Computed changes to a nanobody against the CRISPR-associated endoribonuclease Cas2

The target is the CRISPR-associated endoribonuclease Cas2 from a Candidatus Competibacteraceae bacterium.

Target sequence: MRRLWAVCYDIVDDGRRRHVANTLEDHGERVQESVFECYLDAAMLAELRSRLVDLIDIHEDTVRWYPLCSWCTKRVVWAGSVGGTDDPPYFIV

Starting nanobody, with residues counted sequentially along the chain: QVQLVESGGGLVQPGGSLRLSCAASGIGFIPDLMGWYRQAPGKQRELVARSLSSGSIKYADSVKGRFTISRDNDKSTVYLQMNSLKPEDTAVYYCNIVYFNLRTLSLEASWGQGTQVTVSS

The two are predicted to dock like this:
């Protein structure tokens, strides 16, 4: 069962940050500078985590995964802040 | 809350073998990375070997061909078989895991307390 995930990162090094972003582009869409939205099932999420764990510096960098429920996904458009109504870049709980 | 228990270290003669093991508890699922680092006196901690949950394995050049990492996901345990040991392998060996914490929604690292390996004639 695929679910929408917001994957947010804070990567200190420019090189590592580029590699993380490139990896996330294989799995989803960039919606903010450091935020991607990815449709992932459990296996895809595990695979994505496996790729990212090798790219980041766990002492300096952070990556967070926020699952969006189906109700939350529908409401994101309604609570969107500006301009875009189709795929808002943030998560409401 | 994650606990790592390392074992298998000790004193061994050059050319000898040791098998390190590290059991992880308190995580509830398969860690994304399990691995071994080492730190010799006066040096920085360095990677020895790591195994990703994907099956990808990486070794430091200095141990390639002599050391073998393996993991048992059912027991959440990682092993390091060290063959053809040299005095330069003398160090404290640390178990390391990286796992996804569902409570914080982030990747987190945990380290063992270390086990001494001494290779001396």
């Amino acid at each position: 069962m695929r679910r929408l995930w917001a994957v947010c990162y804070d990567i200190v090094d420019d090189g590592r940050r580029r590699h993380v972003a490139n990896t996330l582009e294989d799995h989803g869409e960039r919606v903010q500078e450091s935020v991607f939205e990815c449709y992932l099932d459990a296996a895809m999420l595990a695979e994505l985590r496996s790729r990212l764990v090798d790219l980041i510096d766990i002492h300096e960098d952070t990556v967070r995964w926020y699952p969006l429920c189906s109700w939350c996904t529908k409401r994101v458009v309604w609570a969107g802040s500006v301009g875009g109504t189709d795929d808002p870049p943030y998560f409401i709980v | 809350q994650v606990q790592l228990v390392e074992s298998g270290g000790g004193l061994v003669q050059p050319g000898g073998s040791l098998r390190l093991s590290c059991a992880a508890s308190g995580i509830g699922f398969i860690p994304d990375l399990m691995g071994w680092y080492r730190q010799a006196p006066g040096k920085q901690r360095e990677l020895v070997a790591r195994s990703l949950s994907s099956g990808s394995i990486k070794y430091a050049d200095s141990v390639k061909g002599r050391f073998t990492i393996s993991r048992d996901n059912d027991k959440s345990t990682v092993y390091l078989q060290m063959n053809s040991l040299k005095p330069e392998d003398t160090a404290v060996y640390y178990c390391n895991i990286v796992y996804f914490n569902l409570r914080t929604l982030s990747l987190e690292a945990s380290w063992g307390q270390g086990t001494q390996v001494t290779v001396s004639s």

Structures and outcomes alike are computed, not measured: each effect comes from comparing how a structure prediction model rated the interface with and without the change.

Trial 1. S to G at position 54, F to M at position 100 and L to F at position 107, when placed together in the parent sequence, were predicted to shift binding to the target favorably. In CDR2, S54 had hydrogen-bonded to the target's S50, and G54 gave that up. In CDR3, M100 kept F100's place against the target's R49 and W65. The largest difference was at 107, also in CDR3: L107 had touched only V53, whereas F107 reached R49, L52, V53, I56, V63 and W65 and paired backbone to backbone with V63. The broad aromatic ring probably suits this largely greasy pocket, though the trial doesn't separate the three changes. All three were carried forward.

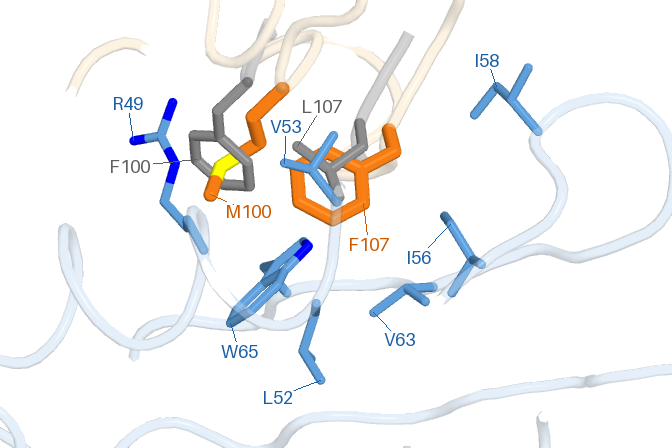
L to F at position 107 and F to M at position 100, with the old side chains gray, the new ones orange and target residues, including R49, V53, V63 and W65, blue. Only one of the repeated predictions is pictured each time, with dashes for its possible hydrogen bonds; the text counts only contacts that most of the models share.

Trial 2. With F to I at position 107 swapped in, the binder was predicted to end up far weaker. F107 was the CDR3 residue filling the pocket between the target's helix residues R49, L52 and V53 and its strand residues V63 and W65. For I107 the model gave no placement it could trust, so no new contacts can be read. Isoleucine is also greasy, but it is smaller and has no flat ring, and it may simply have filled the pocket too poorly. The parent sequence kept F107.

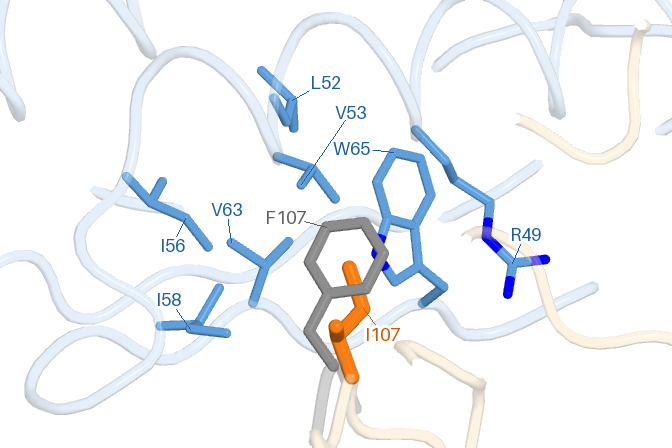
F to I at position 107, shown with target residues R49, L52, V53, I56, I58, V63 and W65.

Trial 3. Computed for N to D at position 101: tighter predicted binding to the target. This CDR3 residue had no lasting contact with the target as asparagine and gained none as aspartate. The change swaps a neutral side chain for a negatively charged one of nearly the same size, but the contacts do not explain the gain. D101 joined the parent sequence.

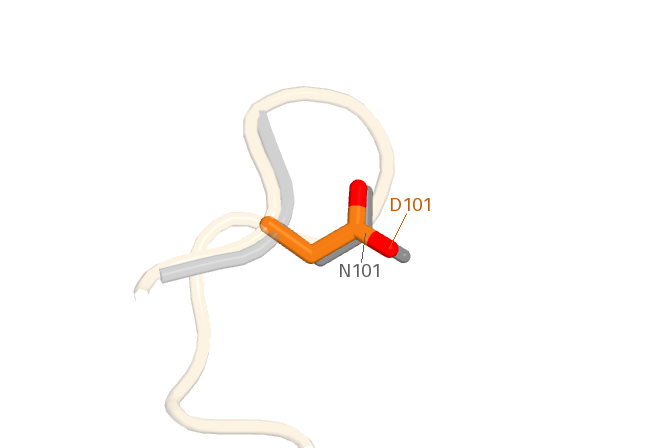
N to D at position 101, where no target residue is close enough to be drawn.

Trial 4. R to K at position 50, L to M at position 52 and F to L at position 107 were together expected to weaken the complex with the target greatly. In the parent sequence, R50 formed a salt bridge with the target's D54, L52 lay against that same aspartate, and F107 filled its pocket. The model could not place the triple variant reliably, so the fate of each contact is unknown. Lysine keeps the positive charge and methionine stays greasy, so the loss of the ring at 107 is a reasonable suspect, but the trial cannot isolate it. None of the three was kept.

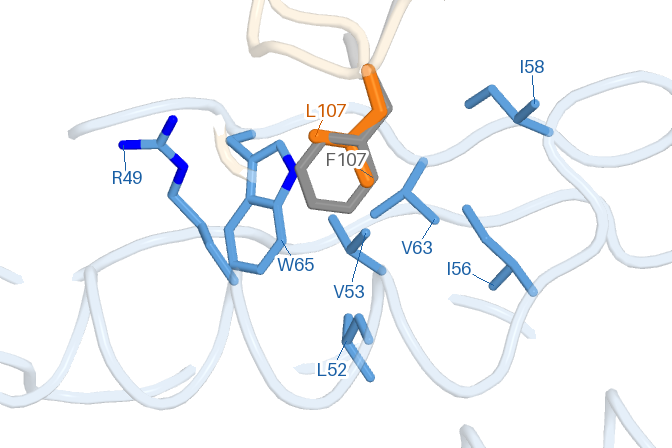
F to L at position 107, shown with target residues R49, L52, V53, I56, I58, V63 and W65.

Trial 5. L to T at position 52, when placed in the parent sequence, was predicted to shift binding to the target favorably. L52, in CDR2, had rested a greasy side chain on the charged D54 of the target. T52 touched both V53 and D54, and two neighbors gained hydrogen bonds: R50 to the backbone of D54, and S56 to D54. A smaller, partly polar side chain probably sits more comfortably beside an aspartate than leucine does. T52 was carried forward.

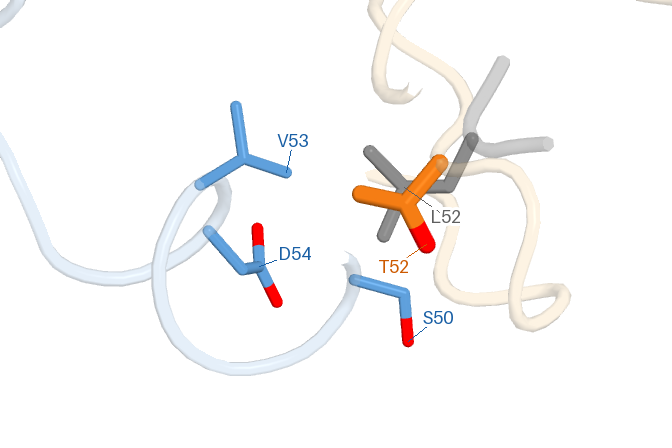
L to T at position 52, shown with target residues S50, V53 and D54.

Trial 6. With M to F at position 100, L to G at position 105 and E to Q at position 108 swapped in, the binder was predicted to end up far weaker. All three sit in CDR3. F100 still lay against the target's R49 and W65, and Q108 lost only a glancing touch on I58. G105 kept the backbone pairing with W65 but lost L105's contact with Y66. Elsewhere, T52 came away from V53, while F107 lost L52 and its backbone pairing with V63. Glycine has no side chain to cover Y66, which may have contributed, but the changes came as a set. The parent sequence stayed as it was.

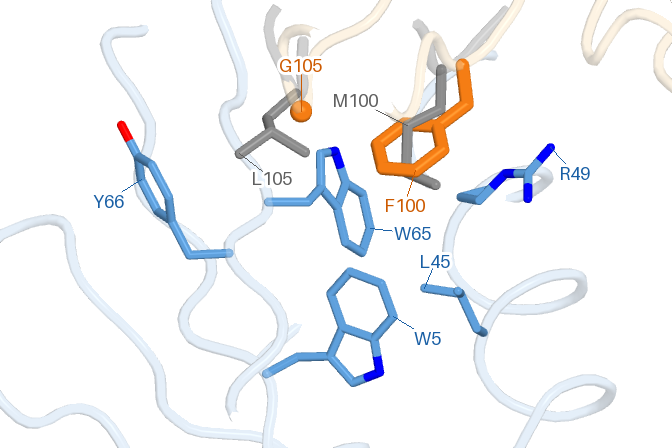
M to F at position 100 and L to G at position 105, shown with target residues including R49, W65 and Y66.

Trial 7. Computed for D to I at position 32: much weaker predicted binding to the target. D32, in CDR1, had formed a salt bridge with the target's R49 and also touched V53. The model found no trustworthy placement for the variant. Isoleucine carries no charge and cannot pair with an arginine, so losing that partner for R49 is the likely cause. D32 was retained.

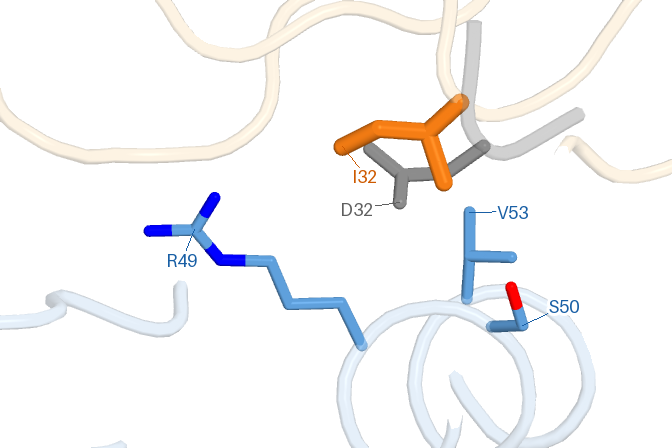
D to I at position 32, shown with target residues R49, S50 and V53.

Trial 8. S to R at position 56, V to I at position 98 and L to S at position 102 were together expected to strengthen the complex with the target. In CDR2, S56 had hydrogen-bonded to D54, whereas R56 lay along the target's R51, one positive charge near another. In CDR3, I98 touched the same V53 and I58 as V98 had, and position 102 made no lasting contact before or after. Nothing in these contacts accounts for the gain, and the trial does not show which change brought it. All three entered the parent sequence.

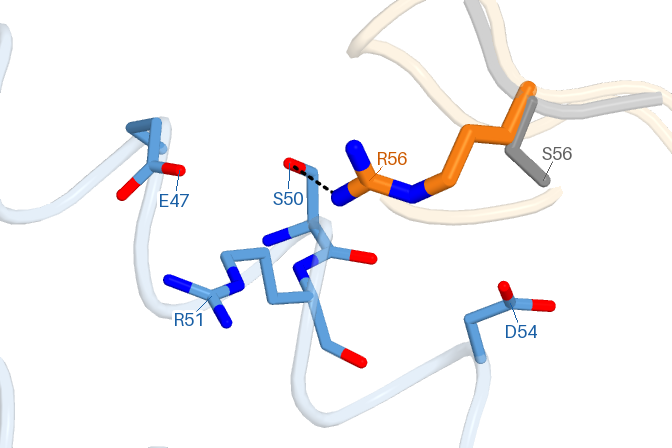
S to R at position 56, shown with target residues E47, S50, R51 and D54.

Trial 9. L to P at position 105, when placed in the parent sequence, was predicted to shift binding to the target strongly in the unfavorable direction. P105 still paired through its backbone with the target's W65 and touched both R64 and Y66. Its neighbors in CDR3 suffered: T104 lost its backbone hydrogen bond to R64, and F107 lost its backbone pairing with V63. A new backbone hydrogen bond from G54 to S50 did not make up for this. Proline's ring restricts the backbone, which probably disturbed the loop on either side. L105 was kept.

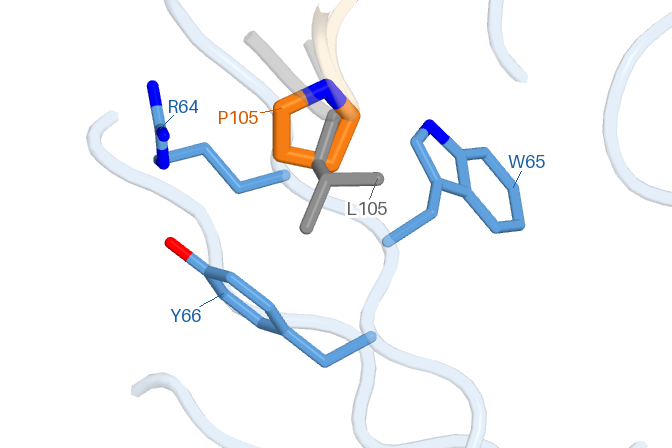
L to P at position 105, shown with target residues R64, W65 and Y66.

Trial 10. With L to E at position 33 swapped in, the binder was predicted to end up weaker. This CDR1 residue lay against the target's V53 both as leucine and as glutamate. T52 and the backbone of G54 each gained a hydrogen bond to S50, yet the prediction still fell. The likely reason is that a charged side chain is a poor partner for a greasy valine. L33 stayed in the parent sequence.

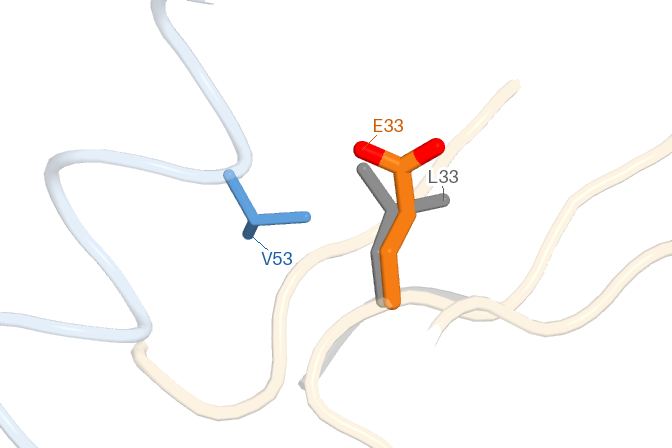
L to E at position 33, shown with target residue V53.

Trial 11. Computed for G to R at position 54, L to H at position 105 and S to D at position 106: much weaker predicted binding to the target. On paper the contacts grew. R54 and the existing R56 both formed salt bridges with the target's E47, D106 formed one with R64, and H105 added a side-chain hydrogen bond to the backbone of W65 while still touching Y66. The contacts therefore do not explain the drop, and the three changes cannot be told apart. None was adopted.

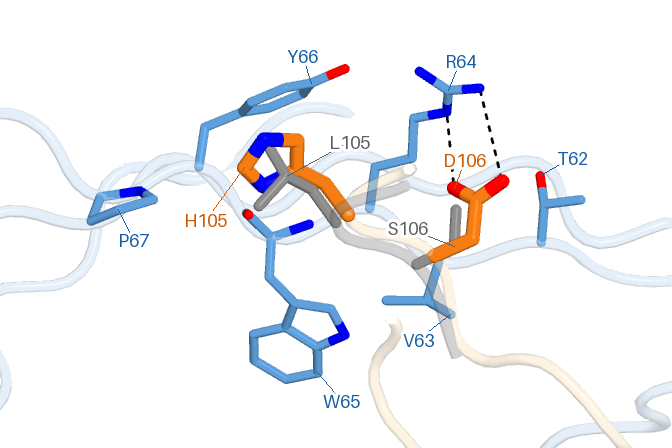
L to H at position 105 and S to D at position 106, shown with target residues including R64, W65 and Y66.

Trial 12. G to S at position 54, R to N at position 56 and I to V at position 98 were together expected to weaken the complex with the target. S54 hydrogen-bonded to the target's S50, and N56 did the same to D54 in place of R56's crowding against R51. V98 touched V53 and I58, just as I98 had. Valine is slightly smaller than isoleucine and may fill that greasy spot less fully, but the result belongs to the set. G54, R56 and I98 remained.

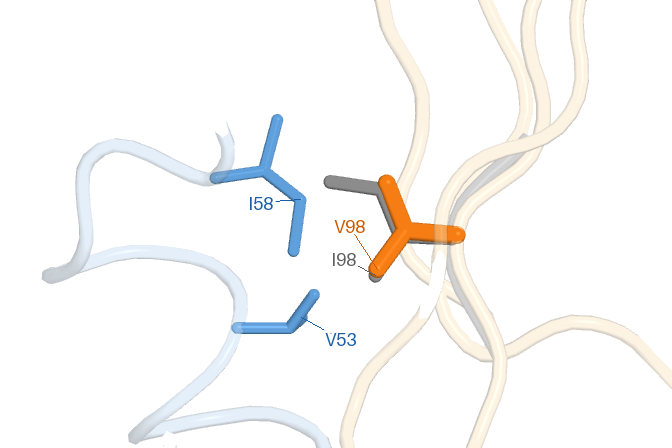
I to V at position 98, shown with target residues V53 and I58.

Trial 13. F to L at position 107, when placed alone in the parent sequence, was predicted to shift binding to the target strongly in the unfavorable direction. L107 kept the backbone pairing with V63 and still touched that residue, but it lost R49, L52, V53, I56 and W65. Leucine is greasy enough but probably too small to span the pocket that the phenylalanine ring fills. F107 was kept.

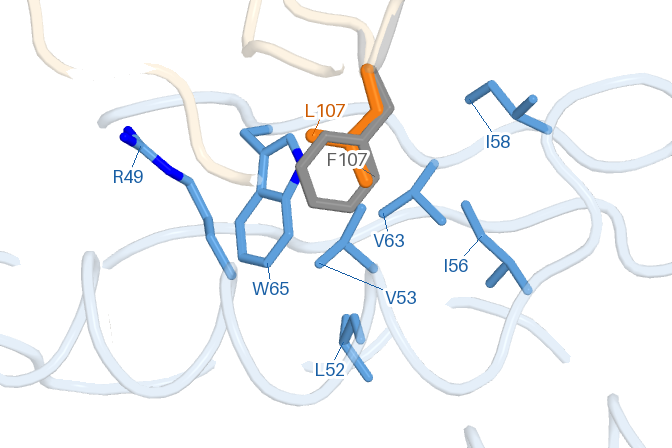
F to L at position 107, shown with target residues R49, L52, V53, I56, I58, V63 and W65.

Trial 14. With R to N at position 50, L to I at position 105 and F to Y at position 107 swapped in, the binder was predicted to end up far weaker. At stake were R50's salt bridge with D54, L105's cover over Y66 and F107's pocket. The model gave no reliable placement, so it is unknown which contacts survived. Asparagine has no charge with which to hold D54, a plausible part of the loss, though not one this trial isolates. The parent sequence was unchanged.

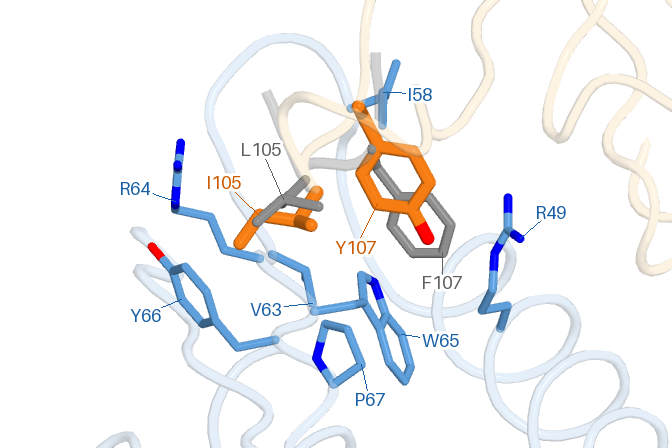
F to Y at position 107 and L to I at position 105, shown with target residues including R49, V63, W65 and Y66.

Trial 15. Computed for L to G at position 33, L to F at position 105 and E to W at position 108: much weaker predicted binding to the target. G33 only grazed V53. F105 kept its backbone pairing with W65 but moved its side chain from Y66 to W65 and P67, and W108 found no lasting contact. R50 also lost its salt bridge with D54, which probably hurt, though which change caused that is unclear. All three were dropped.

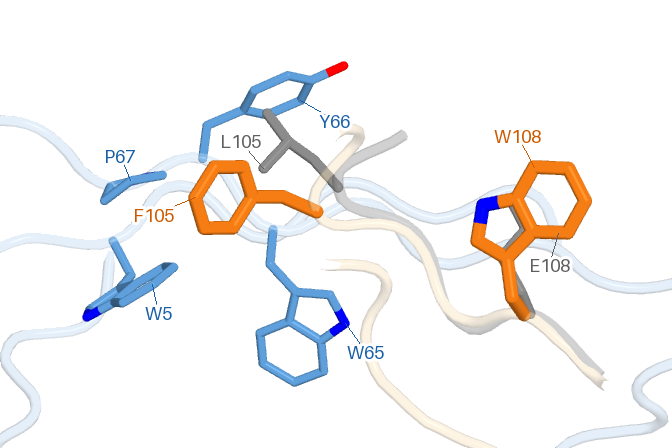
L to F at position 105 and E to W at position 108, shown with target residues W5, W65, Y66 and P67.

Trial 16. L to E at position 105, F to Y at position 107 and A to G at position 109 were together expected to weaken the complex with the target greatly. In the parent sequence, L105 covered Y66, F107 filled its pocket and A109 rested on I58. No dependable placement emerged for the variant, so its contacts cannot be compared. Glutamate puts a charge where a greasy side chain had met an aromatic ring, which may be part of the trouble. The parent sequence kept all three of its residues.

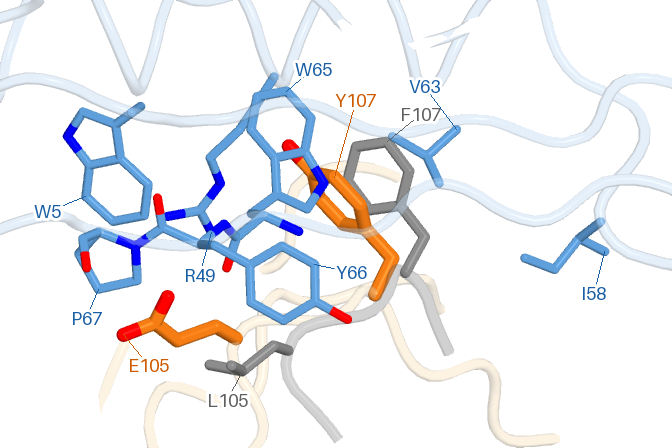
F to Y at position 107 and L to E at position 105, with the variant laid onto the earlier design's pose and target residues including R49, V63, W65 and Y66.

Trial 17. L to I at position 105, when placed alone in the parent sequence, was predicted to shift binding to the target unfavorably. I105 kept both the backbone pairing with W65 and the contact with Y66, so the contacts do not explain the loss. The two side chains are equal in size and differ only in where they branch, so shape may matter here. L105 remained.

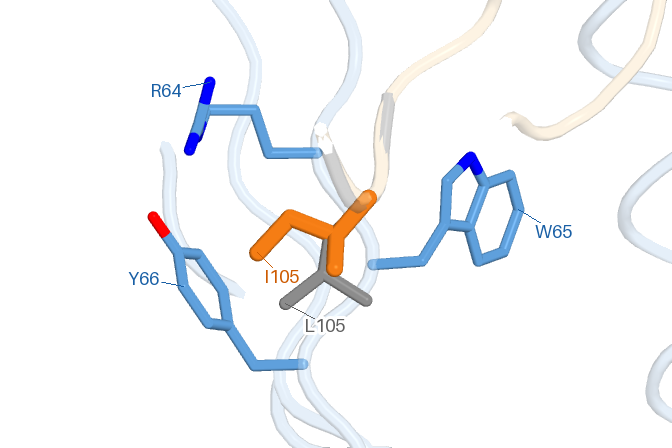
L to I at position 105, shown with target residues R64, W65 and Y66.

The best design overall is the parent sequence as it stood after trial 8, predicted to be far better than the start. It carries T52, G54, R56, I98, M100, D101, S102 and F107.

Final sequence: QVQLVESGGGLVQPGGSLRLSCAASGIGFIPDLMGWYRQAPGKQRELVARSTSGGRIKYADSVKGRFTISRDNDKSTVYLQMNSLKPEDTAVYYCNIIYMDSRTLSFEASWGQGTQVTVSS

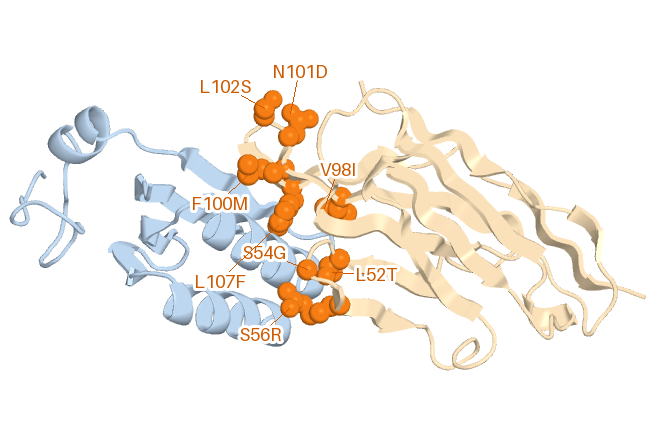
The whole final complex, with the target pale blue, the binder pale orange and the side chains that differ from the start as orange spheres.

What this target wants from a binder, as far as the predictions go, is a greasy CDR3 core flanked by well-placed charges. Position 107 matters most clearly. The predictions favor phenylalanine there, set among R49, L52, V53, I56, V63 and W65. Leucine and isoleucine each fell far behind when tried alone, and tyrosine appeared only in sets that failed.

Position 105 favors leucine against Y66. Proline alone was much worse and isoleucine alone was worse, while glycine, histidine, phenylalanine and glutamate appeared only in losing sets. Nearby, the backbone of T104 holds R64, so changes that stiffen this loop are best avoided.

The charges need matching partners. Position 32 favors an aspartate facing R49, and an uncharged isoleucine there was much worse. Position 50 appears to want an arginine facing D54, though its replacements were tried only alongside other changes. Position 52, beside that same D54, favors a small, partly polar threonine over leucine. Position 33 calls for a greasy residue against V53, not a charged one.

Other preferences are less certain. Methionine at 100, isoleucine at 98 and glycine at 54 arrived in winning sets, and sets that reversed them lost, but none was tested alone. Arginine at 56 and serine at 102 also came with company, and alanine at 109 was challenged only within a losing set. Aspartate at 101 helped by itself, for reasons the contacts do not show.

Finally, extra hydrogen bonds and salt bridges are not a reliable guide. Several variants gained them around S50 and E47 and were still predicted to bind less well. The predictions favor protecting the packed core and its backbone pairings before adding polar contacts at the edge.